# Fitting a helical minibinder to 14 kDa phosphohistidine phosphatase

How does a small protein grip a surface that mixes positive charges, aromatic rings and exposed loop backbone? That is the problem at this site on 14 kDa phosphohistidine phosphatase, where any polar group pulled away from water needs a new partner.

Target sequence: MTAADLPQIPDVDIDSDGVFKYVLIRVHAVPPSGAPAGESKEIVRGYKWAEYHADIYDKVSAEMQKKGYDCECLGGGRISHQSQDKKIHVYGYSMGYGRAQHSISTEKIKARYPDYEVTWADDGY

Starting binder, 77 residues: SDDAILDRFEAELDEAFPDDEERRAFLLDEAGDYMKAKNRPSLRIFLERLVESFREAFGDEEELEEIRELFRRAASQ

The two are predicted to dock like this:
Amino acid sequence: MTAADLPQIPDVDIDSDGVFKYVLIRVHAVPPSGAPAGESKEIVRGYKWAEYHADIYDKVSAEMQKKGYDCECLGGGRISHQSQDKKIHVYGYSMGYGRAQHSISTEKIKARYPDYEVTWADDGY
Amino acid sequence: SDDAILDRFEAELDEAFPDDEERRAFLLDEAGDYMKAKNRPSLRIFLERLVESFREAFGDEEELEEIRELFRRAASQ
Repeated sequence: MTAADLPQIPDVDIDSDGVFKYVLIRVHAVPPSGAPAGESKEIVRGYKWAEYHADIYDKVSAEMQKKGYDCECLGGGRISHQSQDKKIHVYGYSMGYGRAQHSISTEKIKARYPDYEVTWADDGY
Repeated sequence: SDDAILDRFEAELDEAFPDDEERRAFLLDEAGDYMKAKNRPSLRIFLERLVESFREAFGDEEELEEIRELFRRAASQ
């Protein structure tokens, strides 16, 4: 797996409605032996099925590792996704992983949902 | 074990907040979120965040020190 395959990983995958936990993950392309350090990108993942932020990170990082990528969790929070109103709000933090840089997450979400009002706050839980 | 700590914390919460499932569920969820992370922050940092988030969620100031002690006690066994 190479840095050329990174664009095939969706930047954002979140559930369509409700309030749920999310994590911001840095995905590293692992270079061939002896090659320079590989490229990386940040991805947003949030799901209603997750009881804890670790549930999301553990699942996503395992999937990435099978594809030959390494991951690090850059923090988490919550997402409120109101699809009928075309509104997404990103806030809070993970007690175990810390607060994600929600501005990064929001930029990626805006690109995926260009007709939505996407906002963020550093305050909240 | 992490599960044992969470079980003890749940028992402590049942005694401290017997009629308030919403507060118990919040505190237990946040504690589980902390305990399940592999590279989690120190207990001191967690407790500071926990009581701050509780105050923000419920507006209560009177129970913050008790909340710290409940988890500290569960974690020290």

Every structure and binding outcome here is predicted by computer, not measured. Each design changes the binder and is compared with the reference, the best design so far. Target residues are always labelled as such.

## R49V

What happens when a long, charged arginine in helix 3 becomes valine?

Prediction: The design ranks lower. Neither it nor the starting binder docks convincingly, so contacts cannot explain the difference.

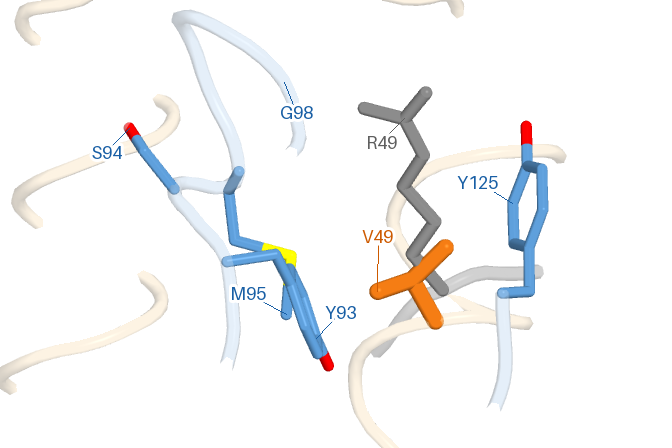
R49V near target Y93 and M95, with the old side chain gray, the new one orange and target residues blue. Dashes in these pictures mark polar contacts in a single prediction; the discussion ignores those that don't recur across predictions.

## D33T, A37Y and N39Y

How about threonine in helix 2 and two tyrosines in the following loop?

Prediction: Predicted binding is weaker. There is still no reliable pose to interpret, and the starting binder remains the reference.

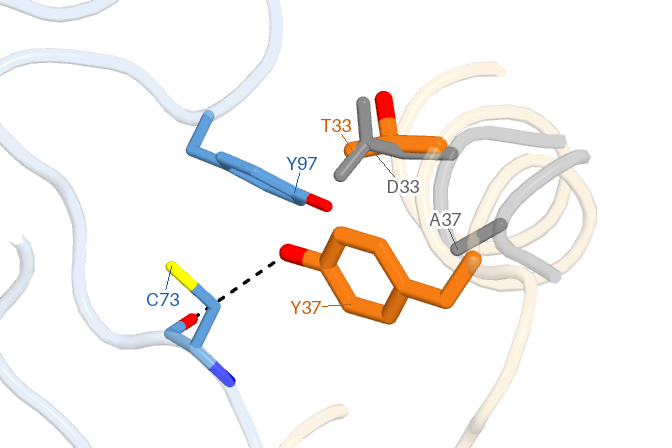
D33T and A37Y near target C73 and Y97, with the old binder laid onto the new pose.

## E30Q and Y34W

What if helix 2 trades an acid for an amide and tyrosine for tryptophan?

Prediction: Predicted binding is far stronger, and this becomes the reference. The binder now has a defined pose, with Q30 against target Y93 and M95, and W34 also against that methionine. A neutral amide and a broad indole ring plausibly suit this rather nonpolar patch, though this design cannot separate their contributions.

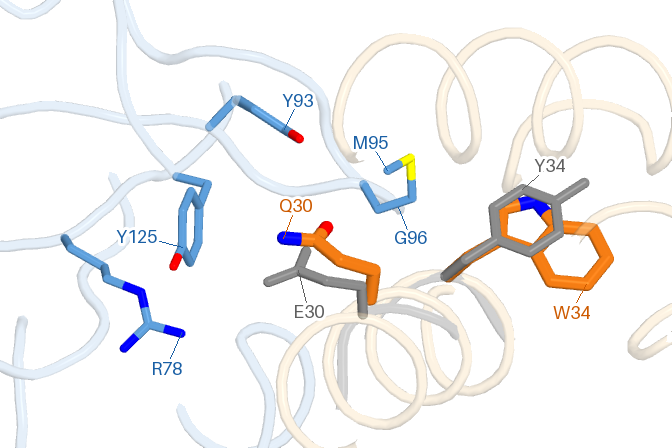
E30Q and Y34W with target Y93, M95 and G96.

## W34F

How does phenylalanine compare with tryptophan in helix 2?

Prediction: It ranks far lower. W34 lies against target M95, whereas F34 leaves the whole pose uncertain. The larger indole may cover the methionine in a way that a single ring cannot.

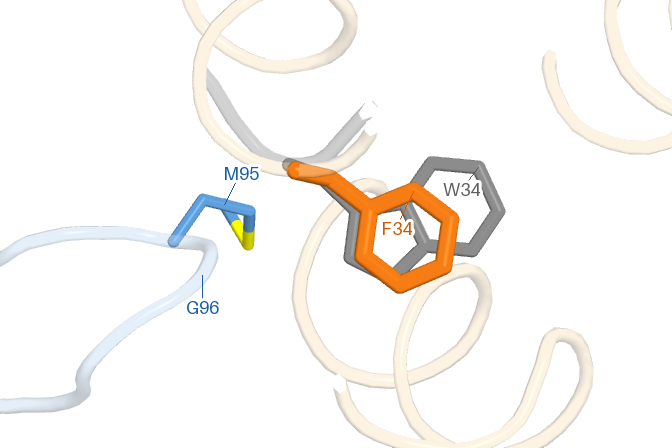
W34F beside target M95 and G96.

## Q30Y, D33S and S53V

What do tyrosine and serine in helix 2 do alongside valine in helix 3?

Prediction: The set is predicted to be very damaging, and no clear pose survives. In the reference, D33 forms a salt bridge with target K21 and hydrogen bonds with target H53, S94 and nearby backbone. Q30 touches target Y93, and S53 hydrogen-bonds to it. Disturbing any of these could be responsible.

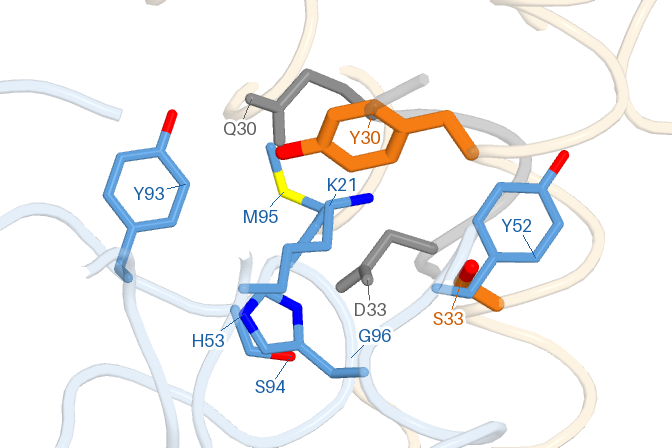
D33S and Q30Y laid onto the earlier pose, with target K21, H53, Y93 and M95.

## D33S, A37G and K38L

What if that helix 2 serine comes with glycine and leucine in the loop?

Prediction: Predicted binding is greatly reduced, with no dependable pose. Serine lacks the charge and reach of D33, and glycine removes the methyl group that A37 rests against target G96 and Y97. K38 only grazes target Y97, so it seems a less likely cause.

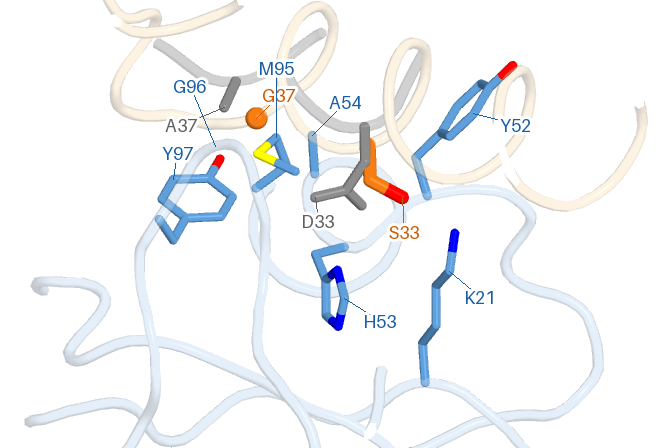
D33S and A37G laid onto the earlier pose, with target K21, H53, G96 and Y97.

## W34Y and S53A

How does the binder fare with tyrosine back in helix 2 and alanine in helix 3?

Prediction: It is predicted to bind more weakly. Y34 still meets target M95, but A53 lacks the hydroxyl that bonded to target Y93. D33 also loses its hydrogen bond to the backbone of target G96, and R49 approaches the like charge of target R99. Either change could be behind the drop.

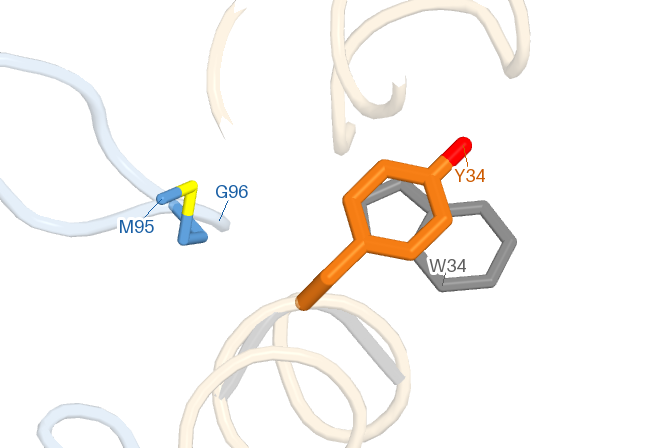
W34Y beside target M95 and G96.

## R49N

What does asparagine do in place of the helix 3 arginine?

Prediction: Predicted binding is greatly improved, and the change is carried forward. Both side chains lie against target M95, so contacts alone do not explain the gain. Since valine ranks lower than arginine in the starting binder, the benefit may come from being short and polar as well as uncharged.

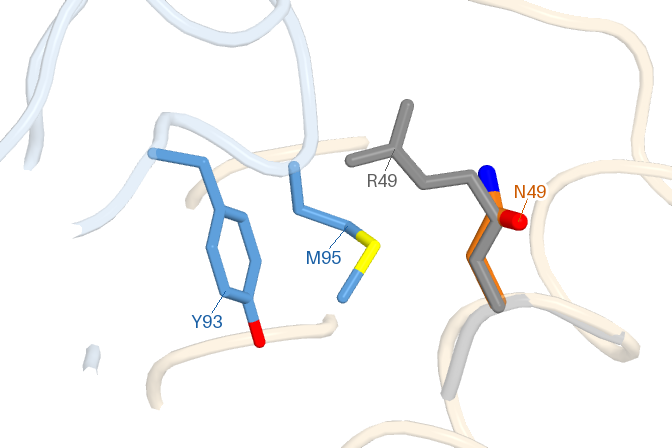
R49N beside target Y93 and M95.

## F26L, R40F and F46W

What follows from leucine in helix 2, phenylalanine in the loop and tryptophan in helix 3?

Prediction: The design ranks far lower. L26 keeps the contact with target Y125, but F40 loses a light touch on target G96, and W46 only brushes target M95, where F46 sat snugly. N49 also leaves that methionine, and D33 loses its salt bridge to target K21. The extra bulk may unsettle the fit.

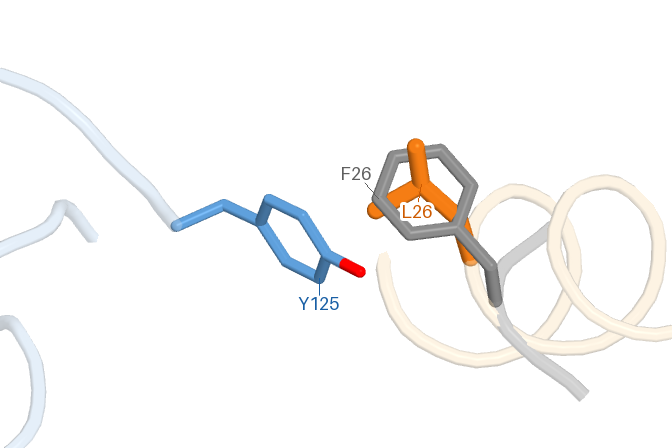
F26L beside target Y125.

## K38P

What is the effect of proline in the loop after helix 2?

Prediction: Predicted binding is reduced. P38 makes fuller contact with target Y97 than lysine does, so lost contact is not the explanation. Proline's rigid backbone may restrict the loop's shape.

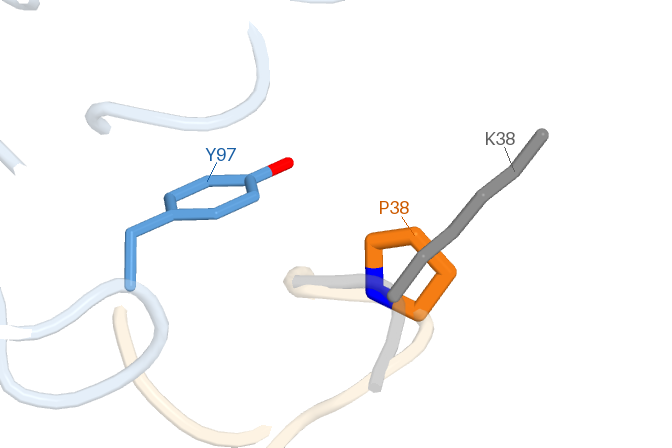
K38P beside target Y97.

## E52A, A57E and E63Q

What if glutamate and alanine swap places in helix 3, and a loop glutamate becomes glutamine?

Prediction: The design is predicted to bind more tightly and becomes the reference. A52 settles against target Y93, whereas E52 had no lasting partner. E57 gives up alanine's contact with target Y125 and skims target R78 and Y91, while Q63 stays off the interface.

Elsewhere, F26 moves from target Y125 to target R78, and D33 trades its bonds to target K21 and S94 for contact with target Y52 and M95. A methyl group against a tyrosine ring is a plausible gain, but no single change can take the credit.

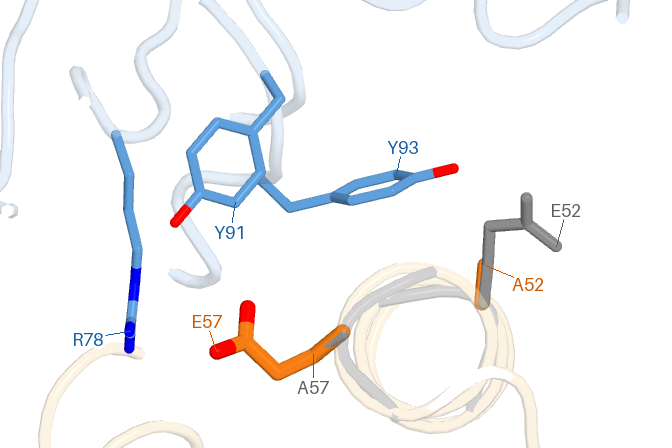
A57E and E52A with target R78, Y91 and Y93, the old binder laid onto the new pose.

## G32W and A37L

How do larger side chains fare at two small positions in helix 2 and its loop?

Prediction: Predicted binding is far weaker, and the pose becomes uncertain. G32 just reaches target Y52, and A37 sits against target G96. There may be too little room for one or both replacements.

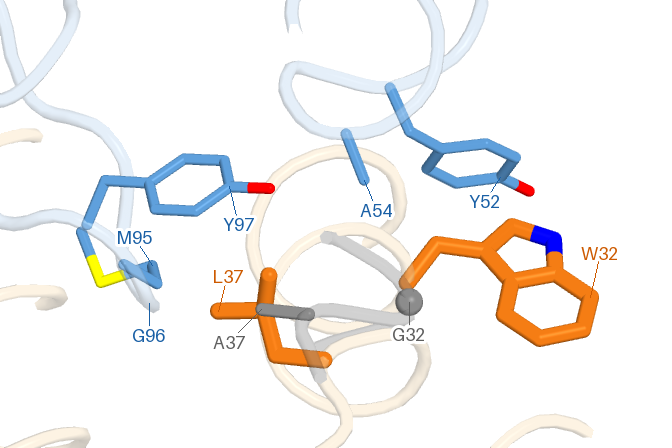
A37L and G32W with target Y52, G96 and Y97.

## D33Y, W34P and K36M

What do tyrosine, proline and methionine do near the end of helix 2?

Prediction: Together they are predicted to be highly damaging, leaving no convincing pose. They replace the side chains that meet target H53 (D33), target M95 (W34) and target Y52 (K36). Proline may also distort the helix.

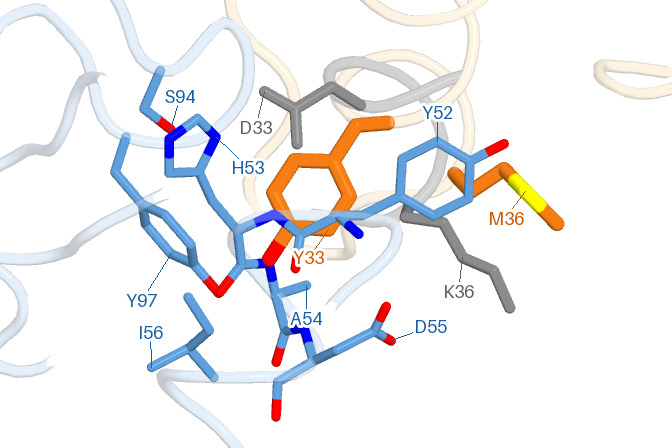
D33Y and K36M laid onto the earlier pose, with target Y52, H53 and S94.

## F26L and E57P

What about leucine in helix 2 with proline in helix 3?

Prediction: The pair ranks far lower. L26 meets target Y125 instead of target R78, P57 has no lasting contact, and N49 leaves target Y93. D33 regains its bonds to target K21 and S94, apparently without compensating. The missing ring or a strained helix could be the cause.

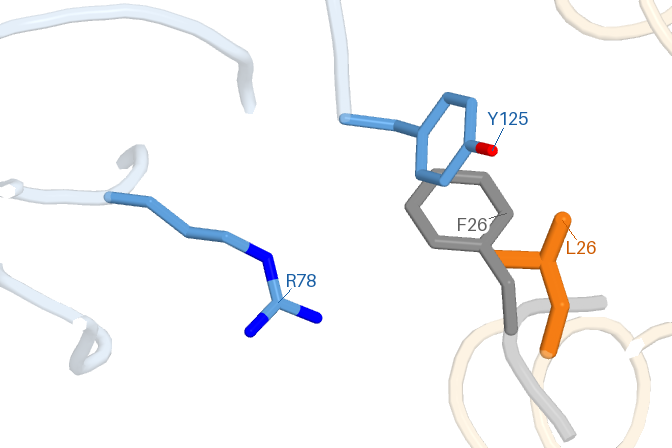
F26L with target R78 and Y125.

## P41K, A52S and E56K

What happens with lysine in the loop, plus serine and another lysine in helix 3?

Prediction: The binder is predicted to bind more weakly. E56 lies against target Y91, hydrogen-bonds to the backbone of target G92 and pairs with target R99. K56 instead puts a positive charge near that arginine. Repulsion is a likely contributor, although the contacts of P41 with target G96 and A52 with target Y93 disappear too.

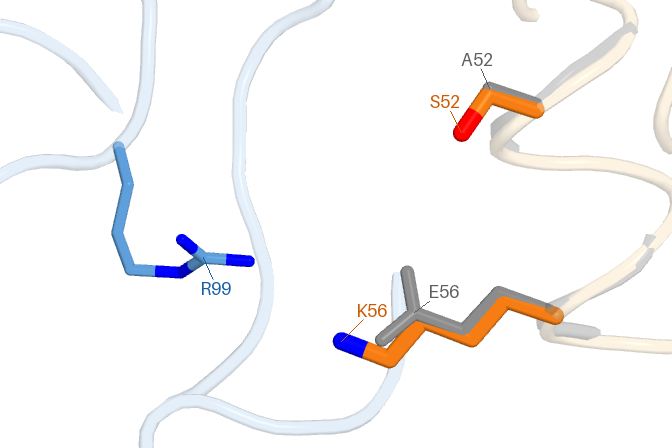
E56K and A52S with target R99, the old binder laid onto the new pose.

## N49R

How does the original helix 3 arginine behave in the current reference?

Prediction: Predicted binding is much weaker. N49 touches target Y93 and M95, while R49 keeps only the methionine, and A52 also loses the tyrosine. The long, charged side chain may keep helix 3 from seating closely.

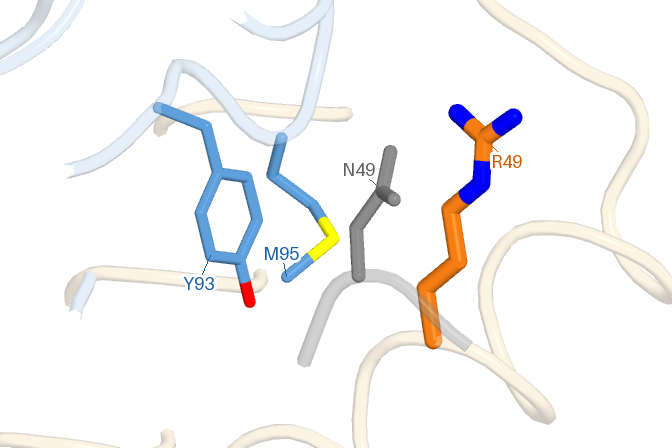
N49R beside target Y93 and M95.

## F26E

What if glutamate replaces this helix 2 phenylalanine?

Prediction: The design ranks far lower. E26 forms a salt bridge with target R78, where the ring used to rest, and touches target Y125. Meanwhile D33 loses its close fit against target Y52 and M95, and N49 leaves target Y93. The ion pair may not repay the lost aromatic surface and the cost of shedding water.

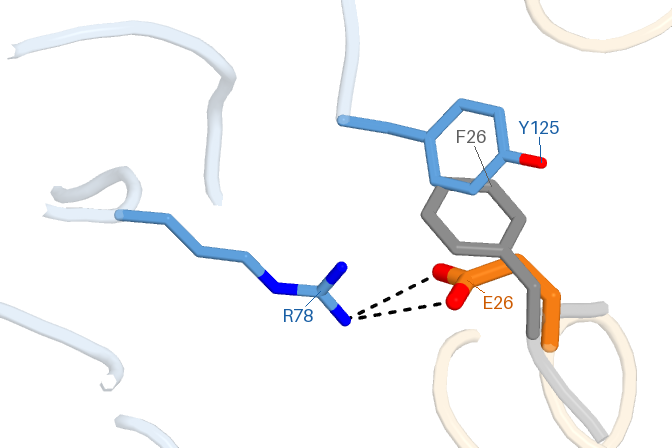
F26E with target R78 and Y125.

## A37S, F46R and A52L

How does a loop serine combine with arginine and leucine in helix 3?

Prediction: Predicted binding is sharply reduced, with no reliable docking. The original nonpolar side chains meet target G96, M95 and Y93, respectively. Added polarity at binder positions 37 and 46, or bulk at 52, could spoil that fit.

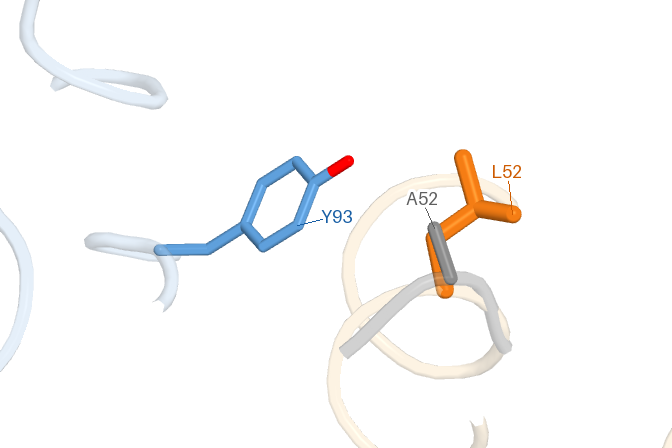
A52L laid onto the earlier pose beside target Y93.

## D33Y

What does tyrosine alone do in place of this helix 2 aspartate?

Prediction: It is predicted to be severely damaging, and the binder has no clear placement. D33 nestles among target Y52, H53 and M95, hydrogen-bonding to the histidine and to the backbone of target H53 and M95. A bulky, neutral ring probably cannot stand in for that compact carboxylate.

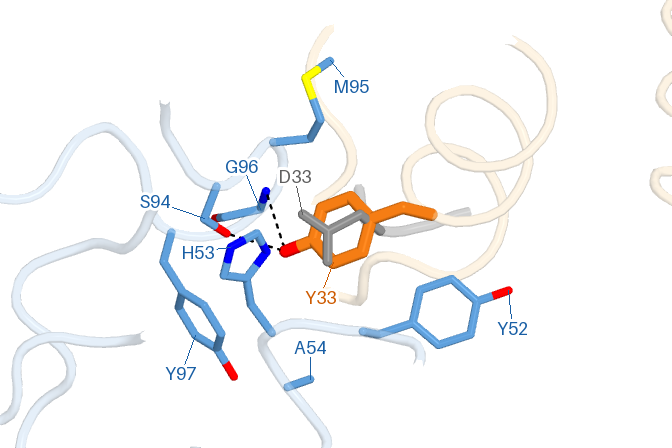
D33Y laid onto the earlier pose, with target Y52, H53 and M95.

## The final design

The best design carries E30Q, Y34W, R49N, E52A, A57E and E63Q. It ranks far higher than the starting binder, and its interface is modelled with confidence.

Final binder: SDDAILDRFEAELDEAFPDDEERRAFLLDQAGDWMKAKNRPSLRIFLENLVASFREEFGDEEQLEEIRELFRRAASQ

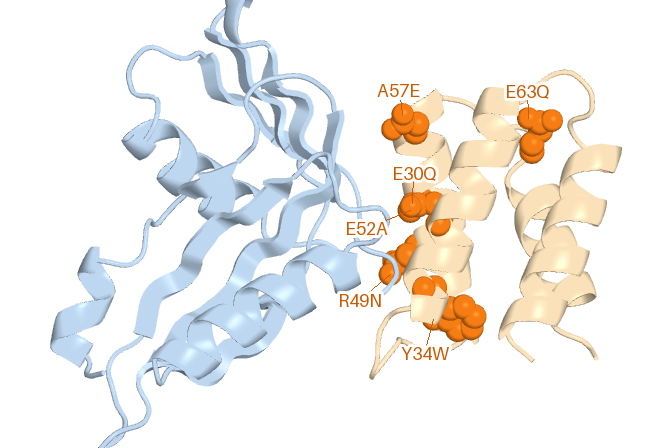
The final complex, with the target pale blue, the binder pale orange and side chains that differ from the start as orange spheres.

## What this target wants from a binder

On helix 2, the predictions favor a small acid at position 33, bonding to target H53 and nearby backbone, and tryptophan at 34 against target M95. Neutral Q30, along with F46 and N49 from helix 3, gathers around the same methionine. Target Y93 is met by short side chains: N49, A52 and S53. In the loop, compact A37 and P41 lie against target G96.

Acids appear useful in particular places. D29 pairs with target K21 and R78, although no design tests it, and E56 pairs with target R99. At position 26, however, the predictions favor an aromatic ring over a salt bridge.

Single changes give the clearest warnings: the predictions disfavor glutamate at 26, tyrosine at 33, phenylalanine at 34, proline at 38, and arginine or valine at 49. Combined changes suggest, less certainly, avoiding bulk at 32, 37 and 52 and positive charge at 46 and 56.